Our target is a terpene synthase metal-binding domain-containing protein from the flowering plant group Pentapetalae, possibly just one domain of it. The site is a largely hydrophobic surface formed by several helices, with charged residues along its edges and a C-terminal loop alongside.

Here is the target: MKLIYKALLDVYEEIEEEMSKEGRFYCVYYAKEEMKNQVQAFFVEAKWFNEKYVPKFEEYMNNALVSCGYSALTTLSFVGMGDIVTKEAFDWVFSHPRMVKAAEIINRLMDDIVSTDFEQQRGHVVSGVECYMKQYGVSKQEAHEEFQRQIVNAWKDMNEELLKPTQVPMPLLVRVLNLARVMDLLYKNEDAYTHLGGVLIEGITSLLSDPMLL

And here is our starting design, a helical minibinder of 92 residues: SSRFSEERRILRELVREVLEELDKSGVSPAEKRAVIKFIAQMAALINQFDNNPYGGDDNDDDVLWLYRFFNRVLERLQEMLKESRRRRRRRR

Backbone model:
């Protein structure tokens, strides 16, 4: 299991006892359950790797949309939004509605495209590009082109979900949209994911700076 | 300054420390990407609270909880990275 996911699990277990306050169980409960689902999806990927099993693309995606962590991140983003967020909003995210699924597709497929050359080496889990190439007998470039087409379609799906009438209040939909938009920007800086430093690291730290620039 | 400026400063410093430790750690490229992806997603989430007009004043405790949560995750990750480096040194 990757270090970051073990760290997340350890912290959730630590804070579970501290978060017994009545008004907060509800929000923290959903955040914890989302991250447990993500960890379980990582166990599935680890099992596939150990068994040398390359799933069909649909089977891969059904699990990878959870393991990408977008649903867990969206749930965390709702914690600080106050009364506009209800149990129904968390249930909505848990159901992987069309809007959230589209964002998960964008998140997963962009990561798989960017990481293809590095993940085909020994010591990593099966990627979507590998699954697609094996299933359809196509080149890496052909798989990348298909993934780009699916990403474009996912953006169209997200845009349609913003049209009134909406399934949930607009501020929640904007959170989903903005997290997806930030991921798109981050993935365009491919060299930062494989070499620590450069424009992406500066971009990450600038997101944590004051809006007025220190 | 904006709200939560001290919390952002602390989190920004933790991020720099984790990235430095990650660089020293010798963990796989896949492990590095996972950490960097999480940090980017966390930073994007935090940025939206500071710049989002929908995050009202009466939610300060929830936002502070999120900062504490992320601090704990980064601190735990830093501990794990330092431990991994110490084990590698002992096995040489």
């Amino acid at each position: 299991m990757k270090l970051i996911y073990k760290a997340l699990l350890d912290v959730y277990e630590e804070i579970e006892e501290e978060m017994s306050k009545e008004g907060r169980f509800y929000c923290v409960y959903y955040a914890k359950e989302e991250m447990k689902n993500q960890v379980q999806a990582f166990f599935v990927e680890a099992k596939w790797f150990n068994e040398k099993y390359v799933p069909k693309f649909e089977e891969y995606m059904n699990n990878a949309l959870v393991s990408c962590g977008y649903s867990a991140l969206t749930t965390l983003s709702f914690v600080g939004m106050g009364d506009i967020v209800t149990k129904e909003a968390f249930d909505w995210v848990f159901s992987h509605p069309r809007m959230v699924k589209a964002a998960e597709i964008i998140n997963r497929l962009m990561d798989d495209i960017v990481s293809t050359d590095f993940e085909q080496q020994r010591g990593h889990v099966v990627s979507g590009v590998e699954c697609y190439m094996k299933q359809y007998g196509v080149s890496k470039q052909e798989a990348h082109e298909e993934f780009q087409r699916q990403i474009v379609n996912a953006w169209k799906d997200m845009n349609e979900e913003l049209l009134k009438p909406t399934q949930v209040p607009m501020p929640l939909l904007v959170r989903v949209l903005n997290l997806a938009r930030v991921m798109d920007l981050l993935y365009k800086n491919e060299d930062a994911y494989t070499h620590l430093g450069g424009v992406l690291i500066e971009g990450i730290t600038s997101l944590l700076s004051d809006p007025m620039l220190l | 300054s904006s709200r939560f400026s001290e919390e952002r400063r602390i989190l920004r410093e933790l991020v720099r420390e984790v990235l430095e430790e990650l660089d020293k750690s010798g963990v796989s490229p896949a492990e590095k990407r996972a950490v960097i992806k999480f940090i980017a997603q966390m930073a994007a989430l935090i940025n939206q609270f500071d710049n989002n007009p929908y995050g009202g004043d009466d939610n300060d405790d929830d936002v502070l909880w999120l900062y504490r949560f992320f601090n704990r995750v980064l601190e735990r990750l830093q501990e794990m990275l330092k431990e991994s480096r110490r084990r590698r040194r002992r096995r040489r």

Every structure and binding outcome here comes from computation, not from measurement.

Here's what p.Ala30Asp/p.Asp61Arg/p.Met80Leu does to this binder: it raises predicted affinity. On helix 2, Ala30 only grazes target Lys2, whereas Asp30 rests against Lys2 and His124, plausible company for an acid. On helix 3, Arg61 gains a faint contact with target Arg24, and Leu80 keeps methionine's place against target Leu3, Lys6 and Ala7. We can't divide the credit, and all three changes enter the running best.

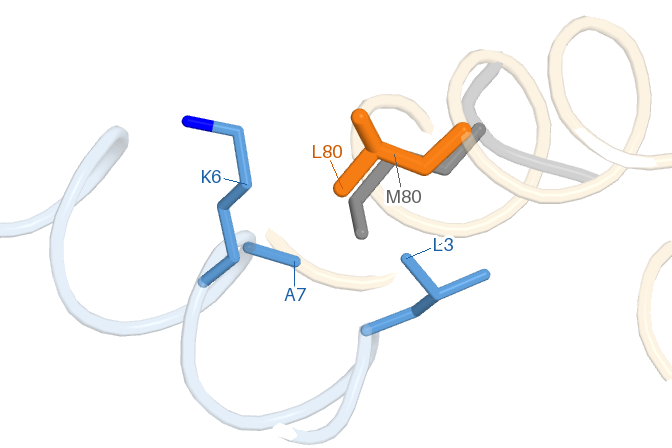
Here is p.Met80Leu beside target Leu3, Lys6 and Ala7, with the old side chain gray, the new one orange and the target's residues blue. Each close-up shows one of several predicted models, with close polar atoms joined by dashes; only those that persist from model to model count as bonds in the text.

The p.Ile36His/p.Lys37Glu variant is set against the running best, and its predicted binding is superior. On helix 2, His36 gives up isoleucine's packing with target Leu196 and Leu200 and just brushes Ile204. Lys37 bonds to target Asn107 and Asp111 but sits near the positive Arg108, while Glu37 has no steady partner. The binder shifts, gaining contacts with target Leu179, Met183 and Leu214, so the benefit may lie in the new seating. We keep both changes.

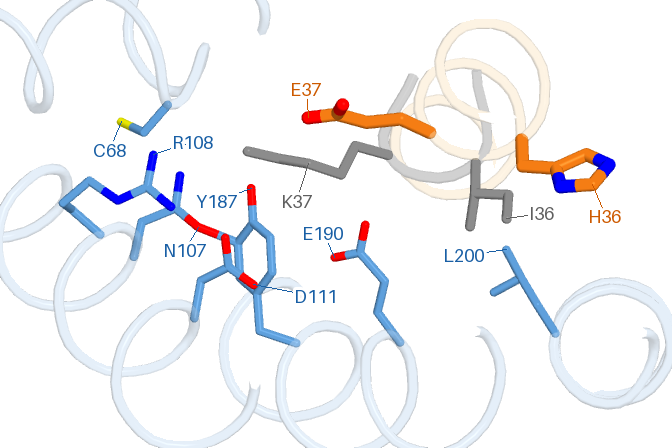
Here are p.Ile36His and p.Lys37Glu, with target residues including Asn107, Arg108, Asp111 and Leu200.

Our comment on p.Ala34Val/p.Ala43Glu/p.Val73Ser is that it seems to hurt predicted binding. Val34 trades target Lys2 for Ile4, Val39 and Phe42, and Glu43 leaves target Leu207 and hydrogen-bonds to Thr205. But Ser73, on helix 3, hardly reaches target Leu8 and Val11, where valine packs. A small polar group probably suits that greasy patch poorly, though the pose also moves and no change is isolated.

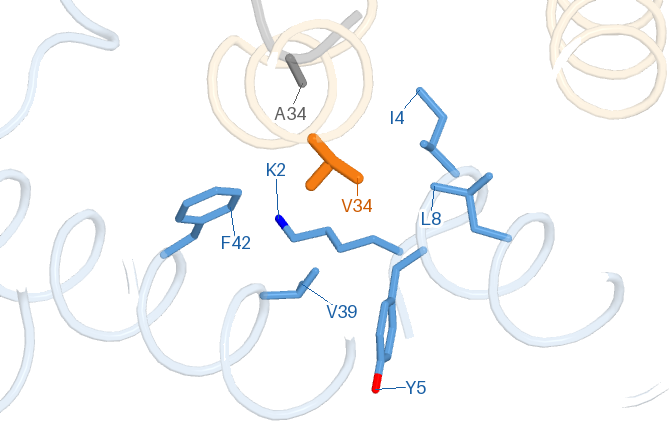
This is p.Ala34Val, with target residues including Lys2, Ile4, Val39 and Phe42.

As a result of p.Phe38Ser, predicted affinity decreases. The phenylalanine on helix 2 lies against target Ile4 and Leu8, and serine reaches only Ile4. Because this change comes alone, we can reasonably infer that covering those aliphatic side chains with something large and nonpolar matters.

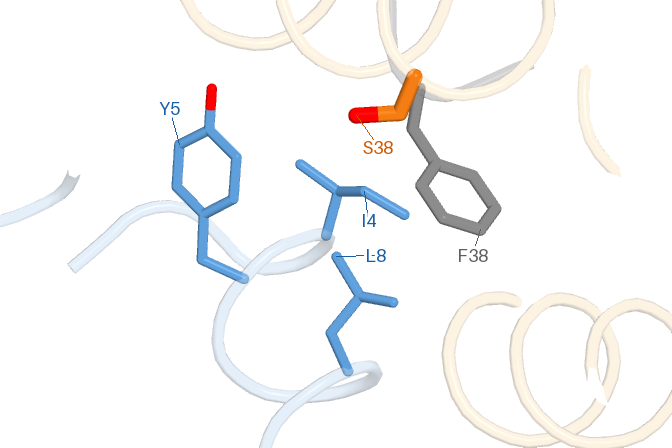
We see p.Phe38Ser beside target Ile4, Tyr5 and Leu8.

Applied to the running best, p.Leu19Phe/p.Asn51Ser/p.Arg68Phe disfavors modelled binding. Phe19 adds target Ile204 to leucine's contact with Ile201, and binder position 68 has no steady partner either way. Asn51, on helix 2, hydrogen-bonds to target Asn178 and the backbone of Met212 and Leu214, while serine keeps only the Met212 bond. A looser hold on the target's tail is one possible cause.

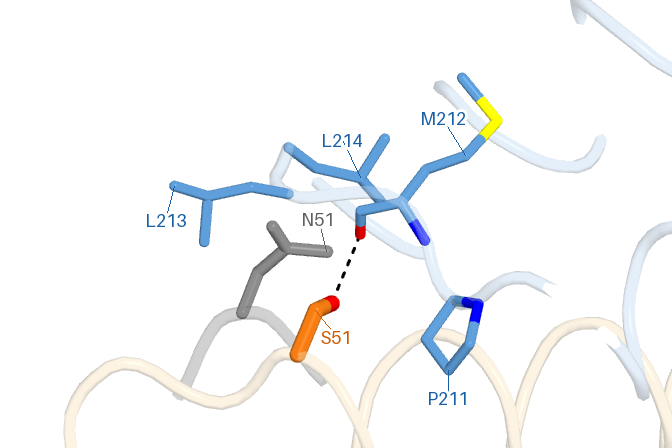
Here is p.Asn51Ser beside target Pro211 through Leu214, with the old binder laid onto the new pose.

Here's what p.Lys24Glu/p.His36Leu/p.Val73Ala does: it lowers predicted affinity. Binder position 24 makes no lasting contact, and Leu36 settles against target Ile201 as the pose shifts. Ala73 only skims target Leu8 and Val11. Shrinking Val73 again accompanies a loss, which is suggestive, although other changes come with it both times.

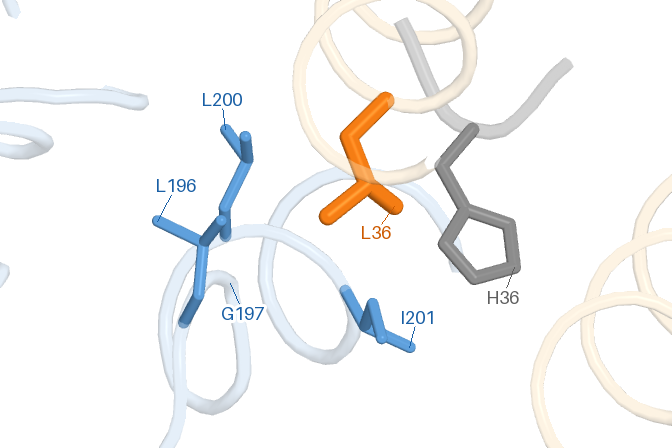
This is p.His36Leu with target Leu196, Gly197, Leu200 and Ile201.

Set against the running best, the p.Arg12Leu/p.Asn47Asp/p.Arg68Met variant is inferior in predicted binding. Arg12, on helix 1, donates a hydrogen bond to the backbone of target Leu208, and the binder's Asn47 bonds to the backbone of target Leu207 and Met212. Neither new side chain is a donor. The binder shifts, putting Leu12 on target Leu200 and Ile204 and the charged Asp47 against the nonpolar target Ile201, while Met68 stays unengaged. That rearrangement may be the cost.

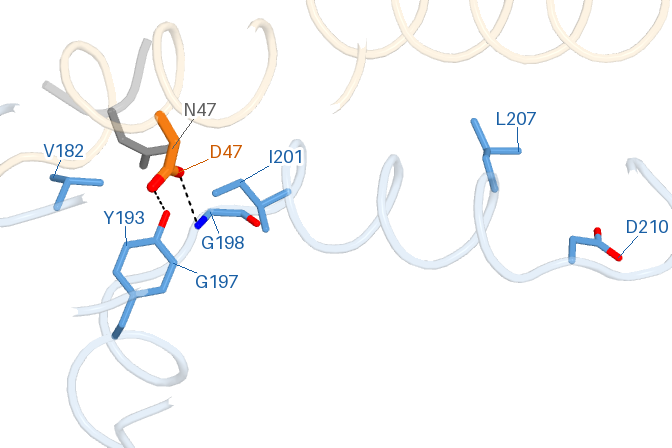
We see p.Asn47Asp, with target residues including Val182, Ile201, Leu207 and Asp210.

Our comment on p.Arg12Lys is that it seems not to matter for predicted binding. Lysine gives up arginine's contacts with target Leu208 and hydrogen-bonds to Ser209 instead. Apparently another long, positive donor serves about as well. The running best keeps arginine.

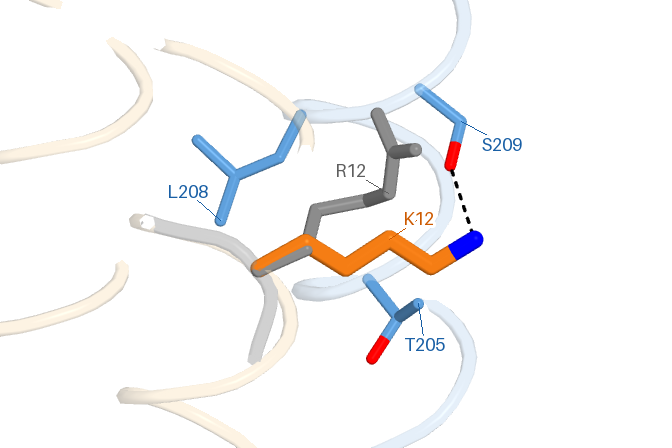
Here is p.Arg12Lys beside target Thr205, Leu208 and Ser209.

As a result of p.Leu11Tyr/p.Arg76Asn, predicted affinity decreases sharply. Tyr11 still lies against target Leu208, but its binder neighbor Arg12 loses that residue. On helix 3, Asn76 keeps target Ala7 and forfeits arginine's salt bridge to target Asp10. The missing charge pair, the bulkier ring on helix 1, or both could be responsible.

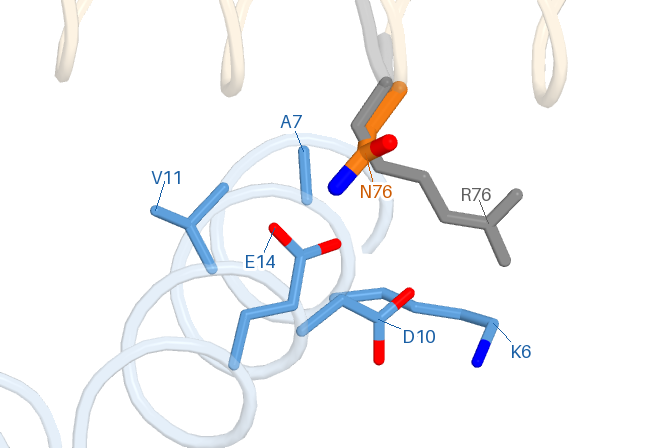
This is p.Arg76Asn, with target residues including Lys6, Ala7 and Asp10.

Applied to the running best, p.Asn47Leu/p.Leu77Ile is predicted to be binding-neutral. Leu47 loses asparagine's hydrogen bonds to the target backbone but nestles against target Val182 and Leu207, so nonpolar packing may compensate. Ile77 covers target Leu3 and Ile4 just as leucine does. Neither change is carried forward.

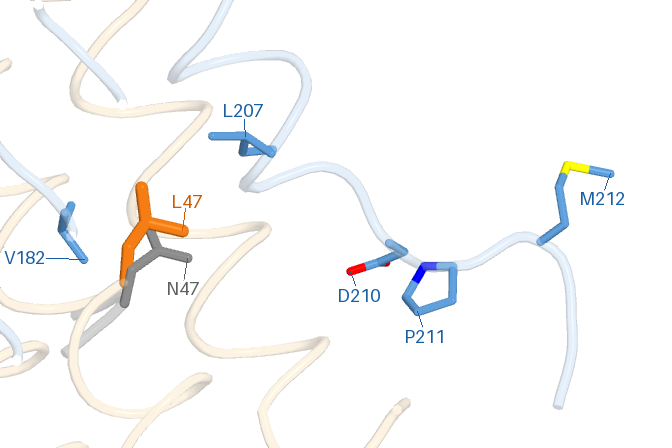
We see p.Asn47Leu, with target residues including Val182, Leu207 and Met212.

Here's what p.Asn51Pro does to this binder: it lowers computed affinity. Proline leans on target Pro211 but makes none of asparagine's hydrogen bonds, and the binder's Asn47 also lets go of target Met212. This single change supports a role for polar bonding at position 51, though proline may disturb the helix too.

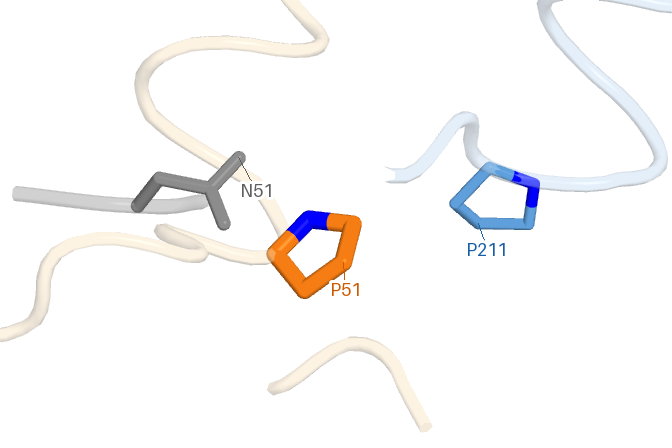
Here is p.Asn51Pro beside target Pro211, with the old binder superimposed on the new pose.

The p.Gln48Ser variant is set against the running best, and its predicted binding comes out superior. Glutamine, on helix 2, contacts target Arg175, Asn178 and Leu179, and serine keeps just the latter two. With nothing gained, the contacts don't explain the improvement; perhaps a smaller side chain fits more easily against this target helix. Ser48 joins the running best.

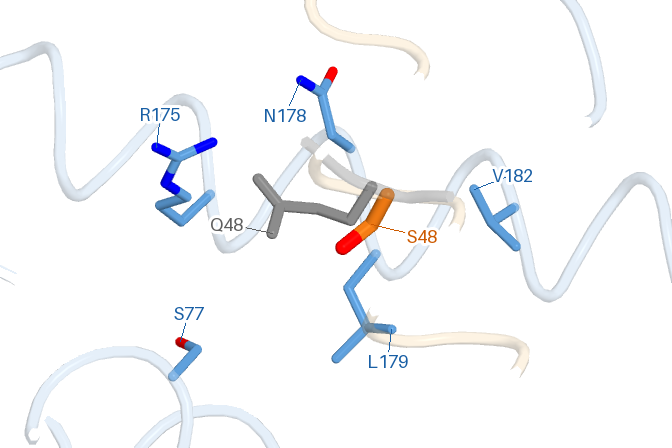
This is p.Gln48Ser, with target residues including Arg175, Asn178 and Leu179.

Our comment on p.Arg61Ile is that it appears to make no difference to predicted binding. In the running best, Arg61 hydrogen-bonds to the backbone of target Met81, whereas isoleucine finds no steady partner. That bond may be dispensable, or offset by new ones elsewhere, to target His124 and Asn178. Arginine stays.

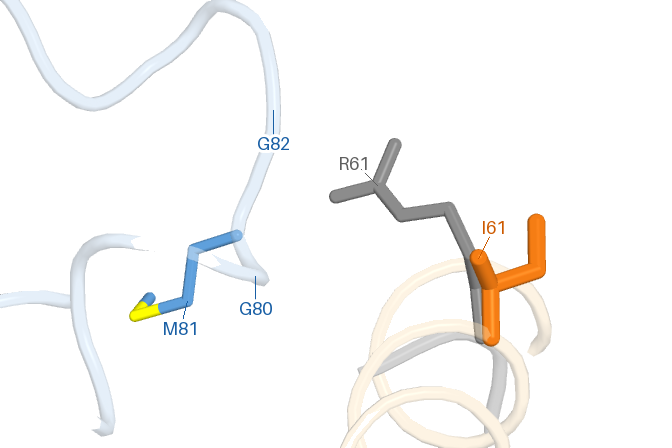
We see p.Arg61Ile beside target Gly80, Met81 and Gly82.

With p.His36Thr, predicted affinity holds. Histidine now rests on target Ile201, while threonine only grazes Ile204. This suggests that close packing from this spot on helix 2 contributes little, and we stay with histidine.

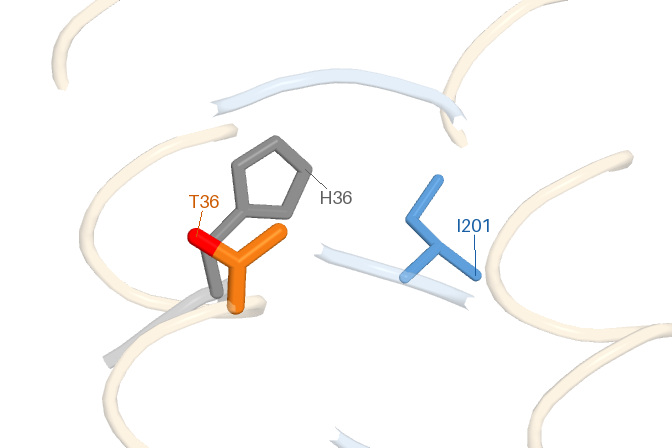
Here is p.His36Thr with target Ile201.

Applied to the running best, p.Glu37Arg is neutral for modelled binding. Glutamate has no lasting contact, and arginine reaches target Phe42 without evident benefit. Since reversing the charge is tolerated, the earlier gain that came with Glu37 probably doesn't depend on its being negative. Glutamate remains.

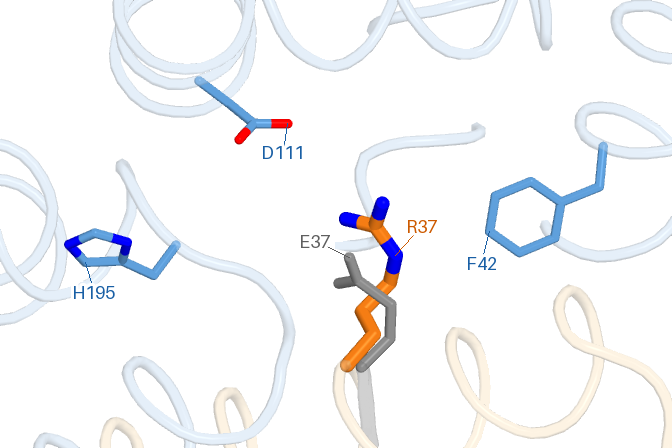
This is p.Glu37Arg with target Phe42, Asp111 and His195.

Here's what p.Glu37His/p.Asn47Met does: it leaves predicted affinity about unchanged. His37 lightly brushes target Gln38, Phe42 and Cys68. Met47 keeps target Val182 and exchanges the bond to Met212 for packing with Leu186, again suggesting that a nonpolar side chain can stand in for asparagine. Neither change is kept.

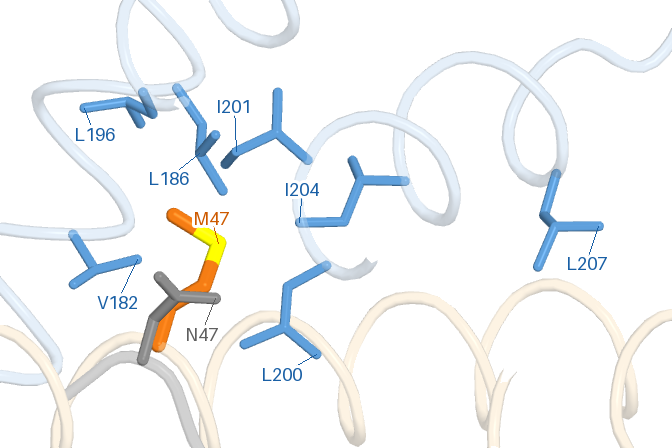
We see p.Asn47Met, with target residues including Val182, Leu186 and Leu207.

The best design overall is therefore p.Ala30Asp/p.Ile36His/p.Lys37Glu/p.Gln48Ser/p.Asp61Arg/p.Met80Leu. It is predicted to bind far better than the start, with a confidently modelled interface.

Here is its sequence: SSRFSEERRILRELVREVLEELDKSGVSPDEKRAVHEFIAQMAALINSFDNNPYGGDDNDRDVLWLYRFFNRVLERLQELLKESRRRRRRRR

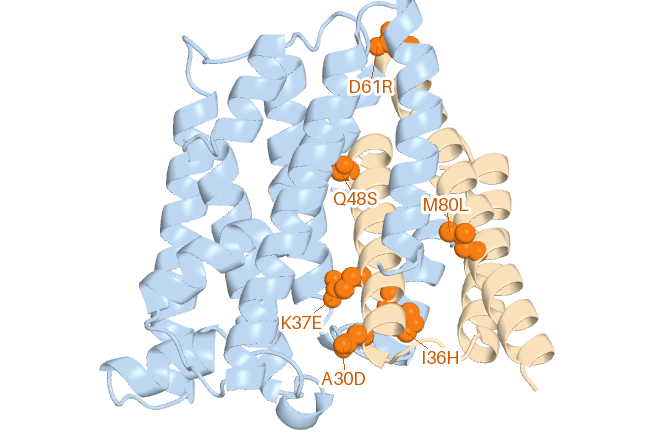
This is the whole final complex, with the target pale blue, the binder pale orange and the side chains that differ from the start as orange spheres.

So what does this target want? The predictions favor nonpolar cover for its N-terminal helix, from a large side chain at binder position 38 and probably from Val73. The binder's Leu45, Trp65 and Phe69 extend that packing toward target Leu76, although no variant tests them. Near the target's C-terminus, they favor a long positive donor at binder position 12 and a hydrogen-bonding asparagine at 51. Serine is preferred to glutamine at 48, and Leu11 and Arg76 are best kept, since replacing them together brings the largest predicted loss.

There is more freedom at binder positions 36, 37 and 61, and position 47 appears to accept asparagine, leucine or methionine. The predictions argue against serine at 38 and proline at 51 and, less certainly because other changes come along, against shrinking Val73, shortening Asn51 or placing an acid at 47.